Scientist: Three aspartates in a row sit in one loop of this target, and the middle one stands out as a natural partner for a positively charged binder. The target is the bifunctional enzyme 3'-phosphatase, 5'-polynucleotide kinase, perhaps one domain of it. Its sequence: MSKMLYIVRGLPGSGKSTLASALSLEGLYPHFENDMFWYDDDGNYNWDASKVTLAAKWCKDNVEDMMRMGYDRIVVSNTFTKEKYVQEYIDMAISHRYSYTVIVVENRHGSKSIHDVPDRVVDRMERQLKNCIKLK
The binder is a 90-residue helical minibinder, and this is the starting reference: MPKSFYKQMIYFFSKKVKPESEEDKKIIKEIKKLLASLLKSKPLSEKSEEEIDKARVEVILDFIENKGKVSTKNLKKLLKQLKKAKKELQ

A model of the two together, with the target as the first chain:
């Protein structure tokens, strides 16, 4: 069975985190975003502009740690507004012998959605994601 | 269980779970506090990490199967395992 990195990209509010959560089965598989870095010991969100580079490094380091541990599915979701950031994860996946797929999530302002990820739908979701390289 | 899962659980309880009762809110607050403490601690025994992981899975399955609702019983099971793990480190 091949090991897979799902790279989910989309603007804030696009539904990328919702899709990424569904792909990871709400955290049964590893799922990381830069945004998770901002939660403190009490679970409060404390964004800090001076640490944005640290958040990105934290996210990459955790994804790589999961690859070293050999998890069959790993999900990373970020805005990924620049292709170089996506390429960093692709290069990491290749170096660890992971397959990868890039999914772009677009929210059409609530008029249409790709939605609903029940448990057995994870397999259906994987097939849909292979077709979603061209998600609009 | 890698330490990154503790961070993910803090995120899960902070952003995804919306407790309805004051009892559940208190339990979740204590869970998050223990998770943060364990995130900074020495590694737990493999047995302790397995028990936390089992309790974690039960909570996540509640959330998935019950449209975002997690039972107080499973919250208490997770809390119990986290407290037990904290004592192991003392």
């Amino acid at each position: 069975m091949s090991k897979m990195l799902y790279i989910v990209r989309g603007l804030p509010g696009s539904g990328k985190s919702t899709l990424a959560s569904a792909l990871s089965l709400e955290g049964l598989y590893p799922h990381f975003e830069n945004d998770m870095f901002w939660y403190d010991d009490d679970g409060n969100y404390n964004w800090d502009a001076s640490k944005v580079t640290l958040a990105a490094k934290w996210c990459k380091d955790n994804v790589e740690d999961m690859m070293r541990m050999g998890y069959d599915r790993i999900v990373v979701s970020n805005t990924f507004t620049k292709e170089k950031y996506v390429q960093e994860y692709i290069d990491m996946a290749i170096s660890h012998r992971y397959s990868y797929t890039v999914i772009v999530v677009e929210n059409r302002h609530g008029s249409k959605s790709i939605h609903d990820v029940p448990d057995r739908v994870v397999d259906r979701m994987e097939r849909q994601l292979k077709n979603c390289i061209k998600l609009k | 269980m890698p330490k990154s899962f503790y961070k993910q659980m803090i995120y899960f309880f902070s952003k995804k779970v919306k407790p309805e009762s004051e009892e559940d809110k208190k339990i979740i607050k204590e869970i998050k506090k223990l998770l943060a403490s364990l995130l900074k601690s020495k590694p737990l025994s493999e047995k302790s990490e397995e028990e936390i992981d089992k309790a974690r899975v039960e909570v996540i399955l509640d959330f998935i199967e019950n449209k975002g609702k997690v039972s107080t019983k499973n919250l208490k099971k997770l809390l119990k395992q986290l407290k037990k793990a904290k004592k192991e480190l003392q």

Colleague: That aspartate is D41, and binder K40 forms a salt bridge with it. Around it, helix 1 of the binder runs past target residues P30, F32, M36, Y39 and W58, while helix 3 covers E26, G27 and L28. Every structure and every verdict here comes out of structure prediction; nothing has been measured.

Scientist: Start near that aspartate, then. A36→I/E65→V changes helix 2, where A36 touches D41, and helix 3, where E65 has no steady contact. Does it damage binding?

Colleague: It does, by prediction: binding suffers, and the reference stays. The model doesn't settle on a pose for this variant, so there are no new contacts to read and the cause stays open.

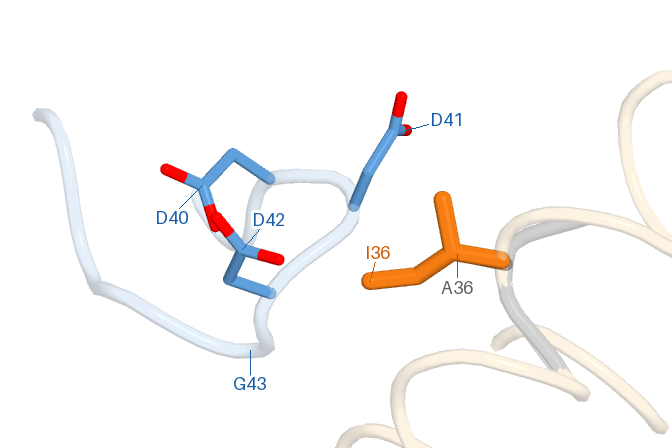
A36→I laid onto the earlier design's pose, near D40, D41, D42 and G43, with the old side chain gray, the new one orange and the target blue. These views use one predicted model apiece and draw its polar contacts as dashes; the text follows the consensus of the predictions, so the two can differ.

Scientist: Next, F5→L/Q8→L on helix 1. F5 touches P30 and Y71; Q8 lies on F32, and its side chain hydrogen-bonds to the backbone of H31. Tighter, looser or the same?

Colleague: Much tighter, according to the prediction, and this variant becomes the reference. L8 now rests on P30 and F32, while L5 only grazes Y71. S4 also reaches N62, K15 reaches Y39 and I60 reaches G27. A nonpolar side chain at 8 probably suits P30 and F32, though the two substitutions came together.

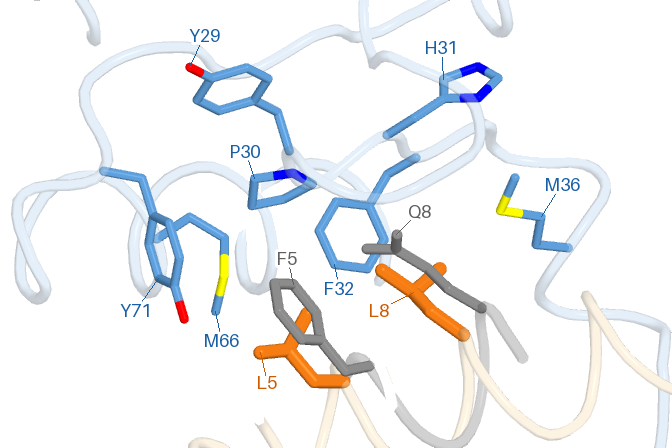
F5→L and Q8→L beside P30, H31, F32 and Y71.

Scientist: What about L8→Q/I10→L? L8 covers P30 and F32, and I10 touches D41. Is the variant predicted to bind more strongly?

Colleague: No, it appears to bind far more weakly, so the reference stays. Q8 regains the hydrogen bond to the H31 backbone and touches P30 and H31, but loses F32. L10 has only a marginal contact with D41. Trading a nonpolar side chain for a polar one beside F32 may be part of the cost; the pair can't be separated.

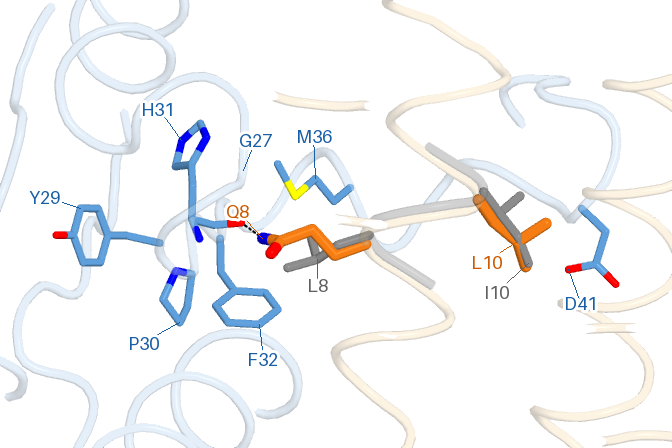
L8→Q and I10→L near P30, H31, F32 and D41.

Scientist: Now a single substitution on helix 3, I60→V. I60 touches E26, G27 and L28. Is it bad news for binding?

Colleague: Yes, predicted binding suffers, and the reference is unchanged. V60 keeps G27 and L28 but loses E26. Valine is smaller, which may explain the lost contact.

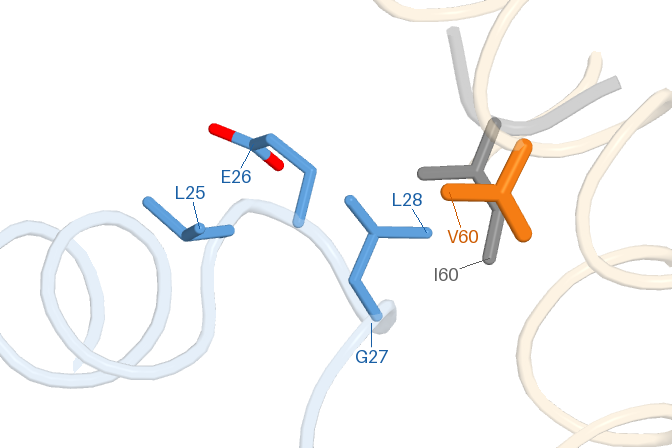
I60→V beside E26, G27 and L28.

Scientist: Back to position 8, with a partner on helix 3: L8→P/F63→Y. L8 sits on P30 and F32; F63 sits on E26. Does this damage binding?

Colleague: It doesn't; binding is predicted to improve, and this is the new reference. P8 touches F32 and M36, and Y63 stays on E26. S4 now hydrogen-bonds to D65 and meets M66, and L5 meets P30. Proline keeps position 8 nonpolar, but the contacts don't show why it should beat leucine, or how much Y63 contributes.

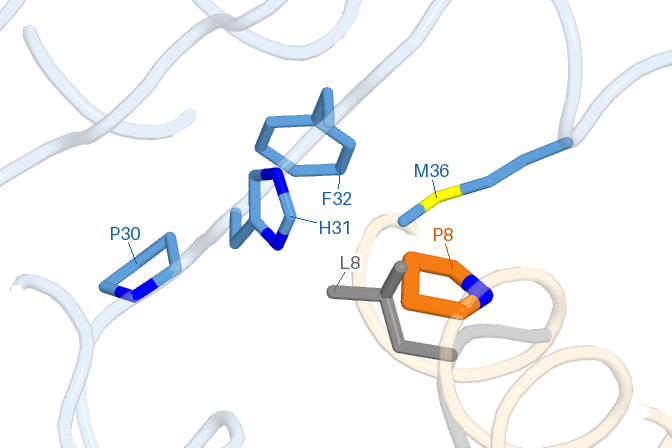
L8→P near P30, F32 and M36.

Scientist: L5→F/P8→Q puts the starting residues back at both positions. L5 lies on P30 and M66, P8 on F32 and M36. Tighter, looser or the same?

Colleague: Much looser, by prediction; the reference holds. F5 covers P30, M66 and Y71, and Q8 touches F32 and bonds to the H31 backbone. M36 is lost at position 8, and S4 loses both D65 and M66. The extra aromatic contact evidently doesn't make up for the rest, though neither substitution can be blamed alone.

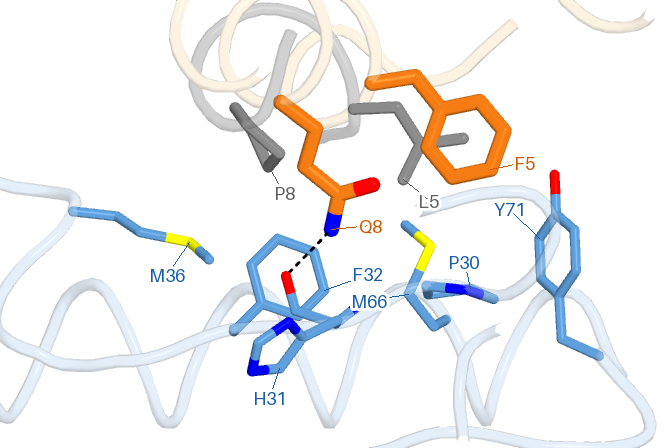
L5→F and P8→Q among P30, F32, M36, M66 and Y71.

Scientist: Try P8→L/R56→Y. P8 touches F32 and M36, and on helix 3 the R56 side chain hydrogen-bonds to the backbone of G27. Is this variant predicted to bind more strongly?

Colleague: No, it appears to bind far more weakly, and the reference stays. L8 returns to P30 and F32, while Y56 hardly meets G27. K15 gains a hydrogen bond to Y39, but S4 leaves M66 and L5 leaves P30. Losing the arginine's hydrogen bond is a plausible cost, not an isolated one.

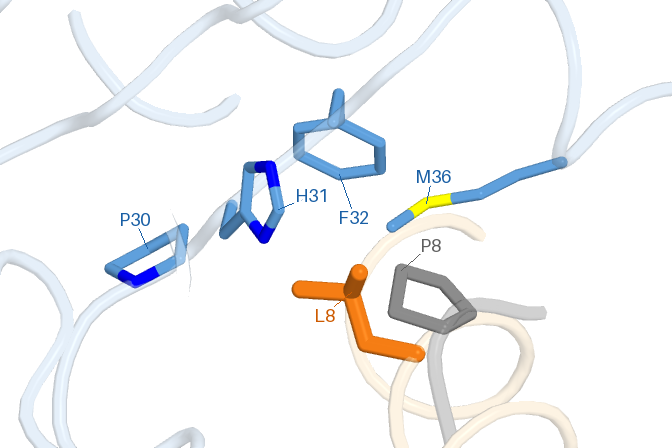
P8→L near P30, F32 and M36.

Scientist: S4→Q, alone. S4 touches F32, N62 and M66 and hydrogen-bonds to N62 and D65. Is that bad news for binding?

Colleague: No, good news: predicted binding rises, and Q4 enters the reference. Q4 touches F32, N62, D65 and M66 and keeps the hydrogen bond to D65, though L5 loses M66. Glutamine is longer and still polar, which probably helps it cover D65 while staying bonded to it.

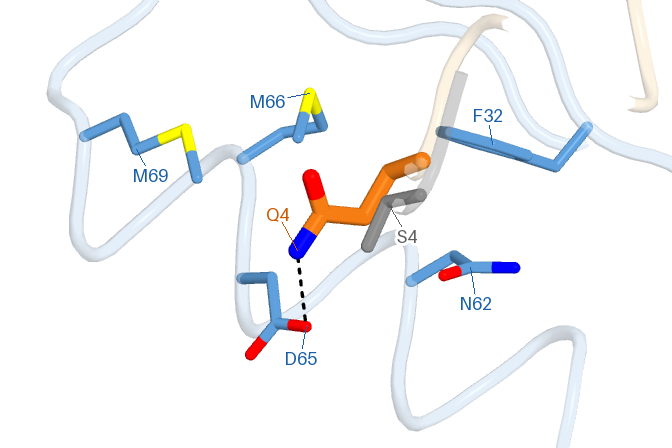
S4→Q beside F32, N62, D65 and M66.

Scientist: Then a charge reversal, K16→E/K33→E. K16, on helix 1, hydrogen-bonds to S21 and forms a salt bridge with E26; K33, on helix 2, lightly meets D41 and D42. Does it damage binding?

Colleague: It does; binding is predicted to suffer badly, so the reference stays. E16 now sits near E26 and E33 near D42, negative beside negative in both places. Repulsion is the likely reason, with the split between the two unknown.

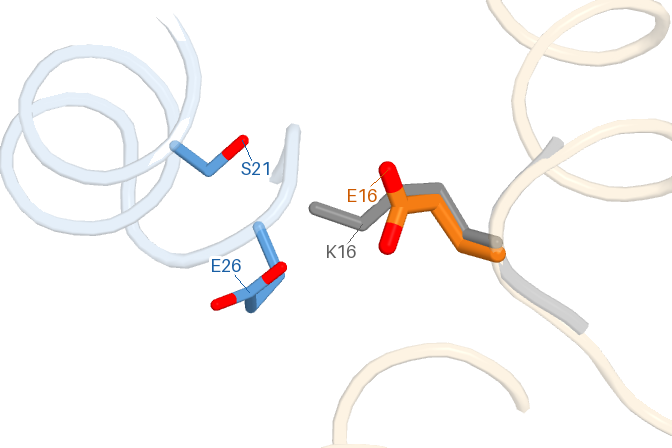
K16→E near S21 and E26.

Scientist: K7→I/Y11→M, both on helix 1. K7 touches M36, F37 and W58, and its side chain bonds to the Y39 backbone; Y11 touches M36 and Y39. Tighter, looser or the same?

Colleague: Looser, by prediction, and the reference is kept. I7 retains only W58, while M11 keeps both of Y11's contacts. Isoleucine's side chain can't hydrogen-bond, a likely part of the loss, but methionine's share is unknown.

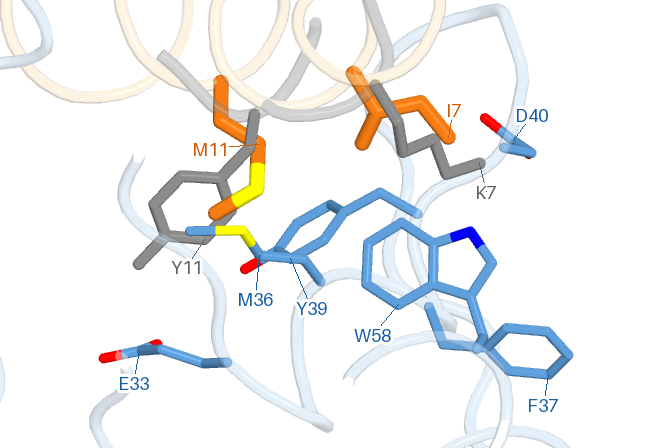
K7→I and Y11→M near M36, F37, Y39 and W58.

Scientist: L5→I/P8→Q next. L5 touches P30 and F32; P8 touches F32 and M36. Is it predicted to bind more strongly?

Colleague: No, it appears to bind far more weakly; the reference stays. The model gives no trustworthy placement for either new side chain, so the contacts can't explain the result.

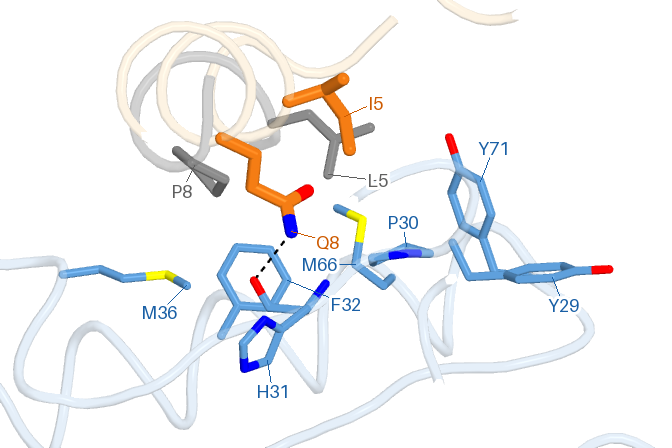
L5→I and P8→Q near P30, F32, M36 and M66.

Scientist: Two tryptophans: Y11→W/L61→W. Y11 touches M36 and Y39, and L61, on helix 3, just reaches L28. Bad news for binding?

Colleague: No, predicted binding rises, and both tryptophans join the reference. W11 keeps M36 and Y39 and adds H31; W61 makes a fuller contact with L28. The larger aromatic surfaces probably help, but the variant doesn't say which matters more.

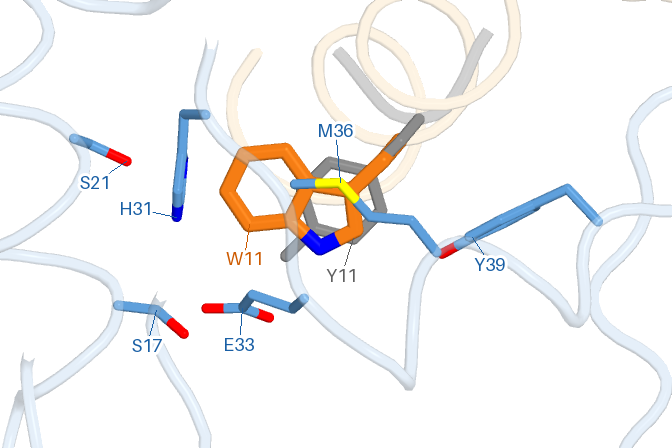
Y11→W near H31, M36 and Y39.

Scientist: On helix 3, I60→K/I64→Y. I60 touches E26, G27 and L28; I64 touches E26. Does this damage binding?

Colleague: It does, and the predicted loss is large; the reference stays. K60 bonds to the E26 backbone and touches G27 and L28, Y64 covers L25 and E26, and S14 gains G43. Yet W11 leaves H31 and K16 loses its salt bridge with E26. That lost charge pair may matter, but the contacts don't fully account for so large a drop.

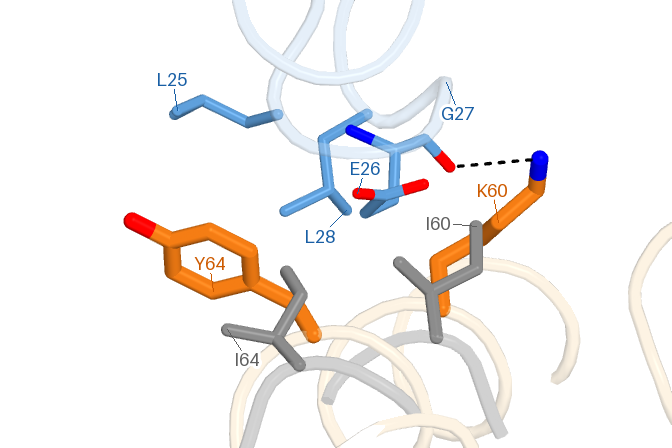
I60→K and I64→Y beside L25, E26, G27 and L28.

Scientist: L5→F/I10→L, then. L5 touches P30; I10 touches Y39 and G43. Tighter, looser or the same?

Colleague: Looser, by prediction, with the reference unchanged. F5 spreads over P30, M66 and Y71, and I64 picks up L25, but L10 keeps Y39 and loses G43. More contact at position 5 again fails to bring a better prediction, and the pair leaves the cause unresolved.

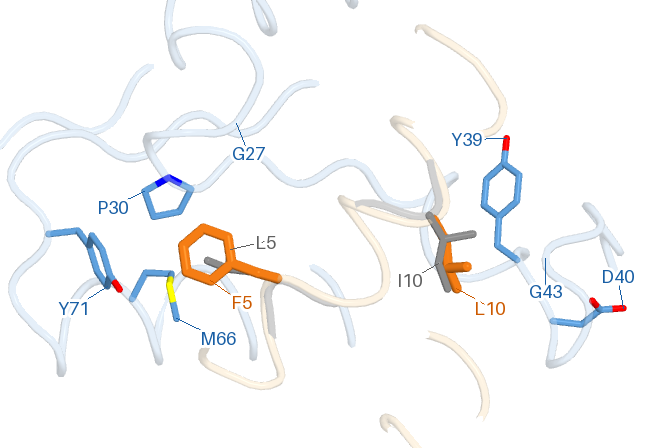
L5→F and I10→L near P30, Y39, G43, M66 and Y71.

Scientist: S14→I by itself. S14 sits on helix 1 against Y39. Is the variant predicted to bind more strongly?

Colleague: No, it appears far weaker, and the reference stays. I14 has no steady target contact, and the whole pose shifts. M9 now meets P30 and F12 meets M36 and Y39, but Q4 loses F32, N62 and D65. Isoleucine is bulkier than serine, so it may not fit here.

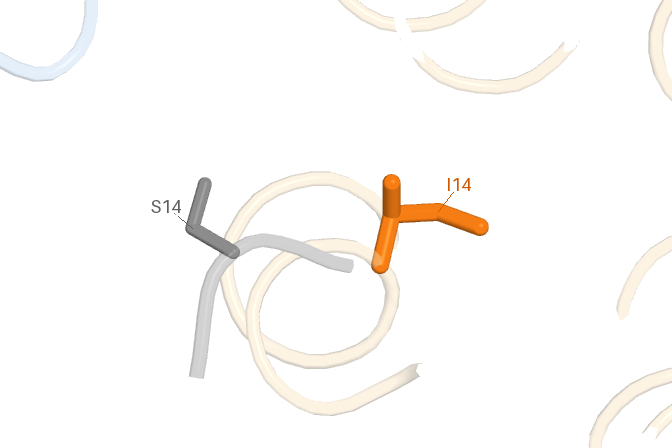
S14→I, with the old binder laid onto the new pose and no target residue close enough to be drawn.

Scientist: I10→G/K16→R. I10 touches Y39 and G43; K16 bonds to S21 and pairs with E26. Bad news?

Colleague: Yes, predicted binding suffers heavily, and the reference holds. No reliable pose emerges. Arginine keeps the positive charge, while glycine removes a whole side chain, so I10→G is the likelier suspect, but that is only an inference.

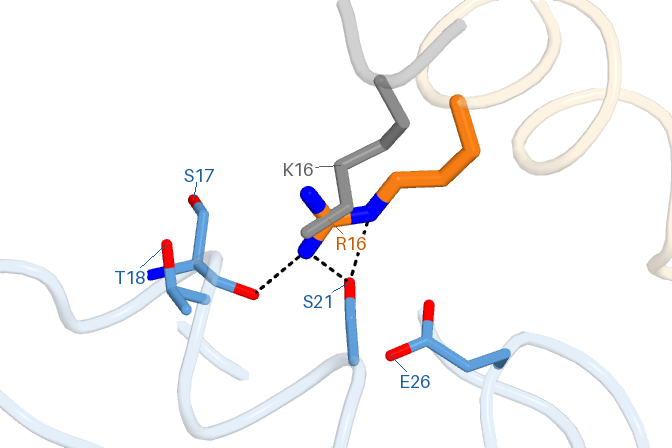
K16→R near S17, T18, S21 and E26.

Scientist: K7→W alone. K7 touches F37 and W58, and its side chain bonds to the backbones of F37 and Y39. Does it damage binding?

Colleague: It does, severely by prediction; the reference stays. W7 bonds to the backbones of M36 and Y39 and touches Y39, D40 and W58, but loses F37. I64 gains L25, while Q4 leaves F32, W11 leaves H31 and S14 leaves Y39. Tryptophan's bulk may be disturbing its neighbors.

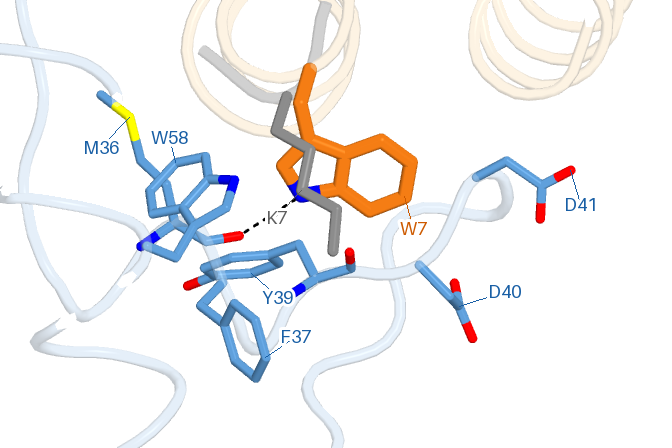
K7→W among M36, F37, Y39, D40 and W58.

Scientist: K7→Q/I60→V. K7's contacts are as before, and I60 touches E26, G27 and L28. Tighter, looser or the same?

Colleague: About the same, by prediction, so the reference isn't replaced. Q7 bonds to the backbones of M36 and Y39 and touches W58; V60 keeps E26 and L28. K33 gains a salt bridge with D42 and I64 gains L25, while Q4 leaves F32 and W11 leaves H31. Glutamine can still hydrogen-bond, which may be why the change is tolerated.

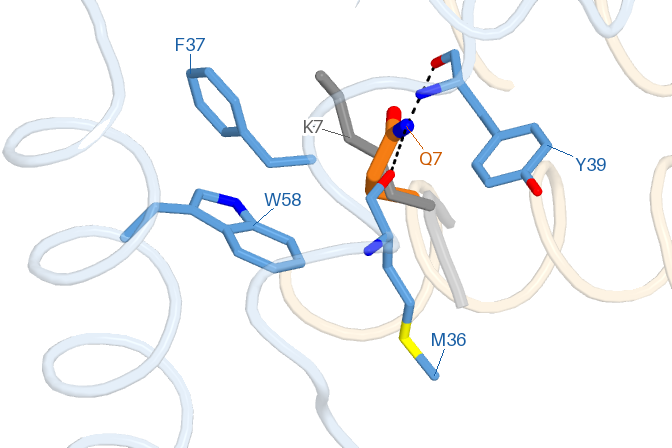
K7→Q near M36, F37, Y39 and W58.

Scientist: And P8→Y/I10→L? P8 touches F32 and M36, I10 touches Y39 and G43. Is it predicted to bind more strongly?

Colleague: No, it appears far weaker, and the reference stands. The model finds no dependable pose, so the reason is unclear.

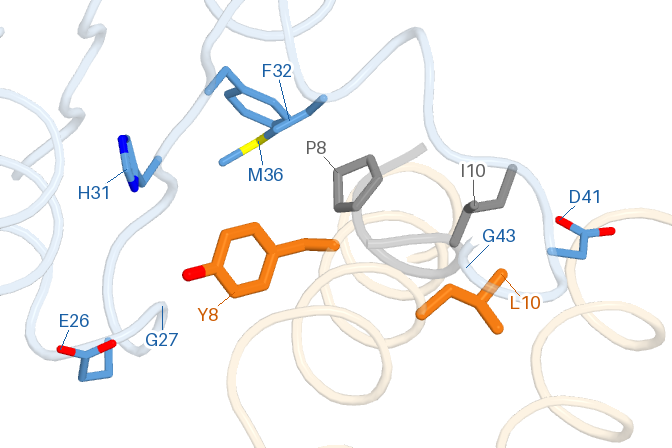
P8→Y and I10→L near F32, M36, D41 and G43.

Scientist: So which design ends up best?

Colleague: The one carrying F5→L, Q8→P, S4→Q, Y11→W, L61→W and F63→Y, predicted to bind far better than the start: MPKQLYKPMIWFFSKKVKPESEEDKKIIKEIKKLLASLLKSKPLSEKSEEEIDKARVEVIWDYIENKGKVSTKNLKKLLKQLKKAKKELQ

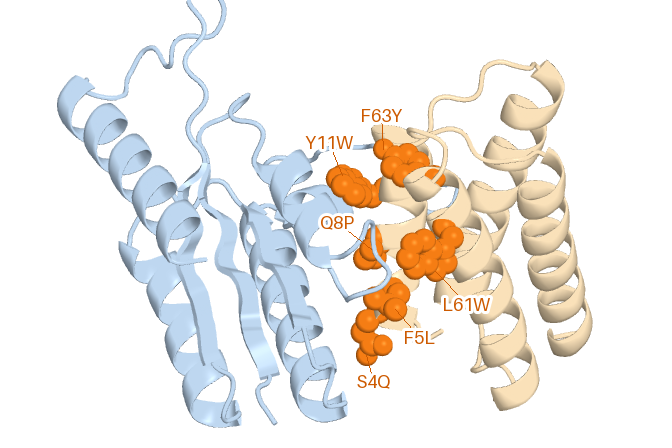
The whole final complex, target pale blue and binder pale orange, with the side chains that differ from the start as orange spheres.

Scientist: What does this target want from a binder?

Colleague: The predictions favor a helix 1 that changes character along its length. Position 4 wants a polar side chain long enough to cover D65 and bond to it; glutamine beats serine there on its own. Position 5 favors leucine over phenylalanine or isoleucine, and position 8 a nonpolar residue, with proline ahead, facing F32 and M36. Both readings come from paired substitutions.

Scientist: And further along?

Colleague: Position 7 needs a side chain that hydrogen-bonds to the backbone around Y39 without tryptophan's bulk: lysine serves, and glutamine looks tolerable. Keep isoleucine at 10, since leucine and glycine appear only in losing variants, though never alone. Tryptophan at 11 looks useful against H31, M36 and Y39, and 14 should stay small.

Scientist: What about the charges and helix 3?

Colleague: Keep positive charge facing the acids: K16 toward E26, K40 toward D41. Avoid glutamates there. On helix 3, hold R56 for the G27 backbone and a nonpolar residue at 60, where isoleucine is the safer choice over valine, and W61 against L28. Above all, judge a substitution by what its neighbors lose, because added contacts alone often come with a worse prediction.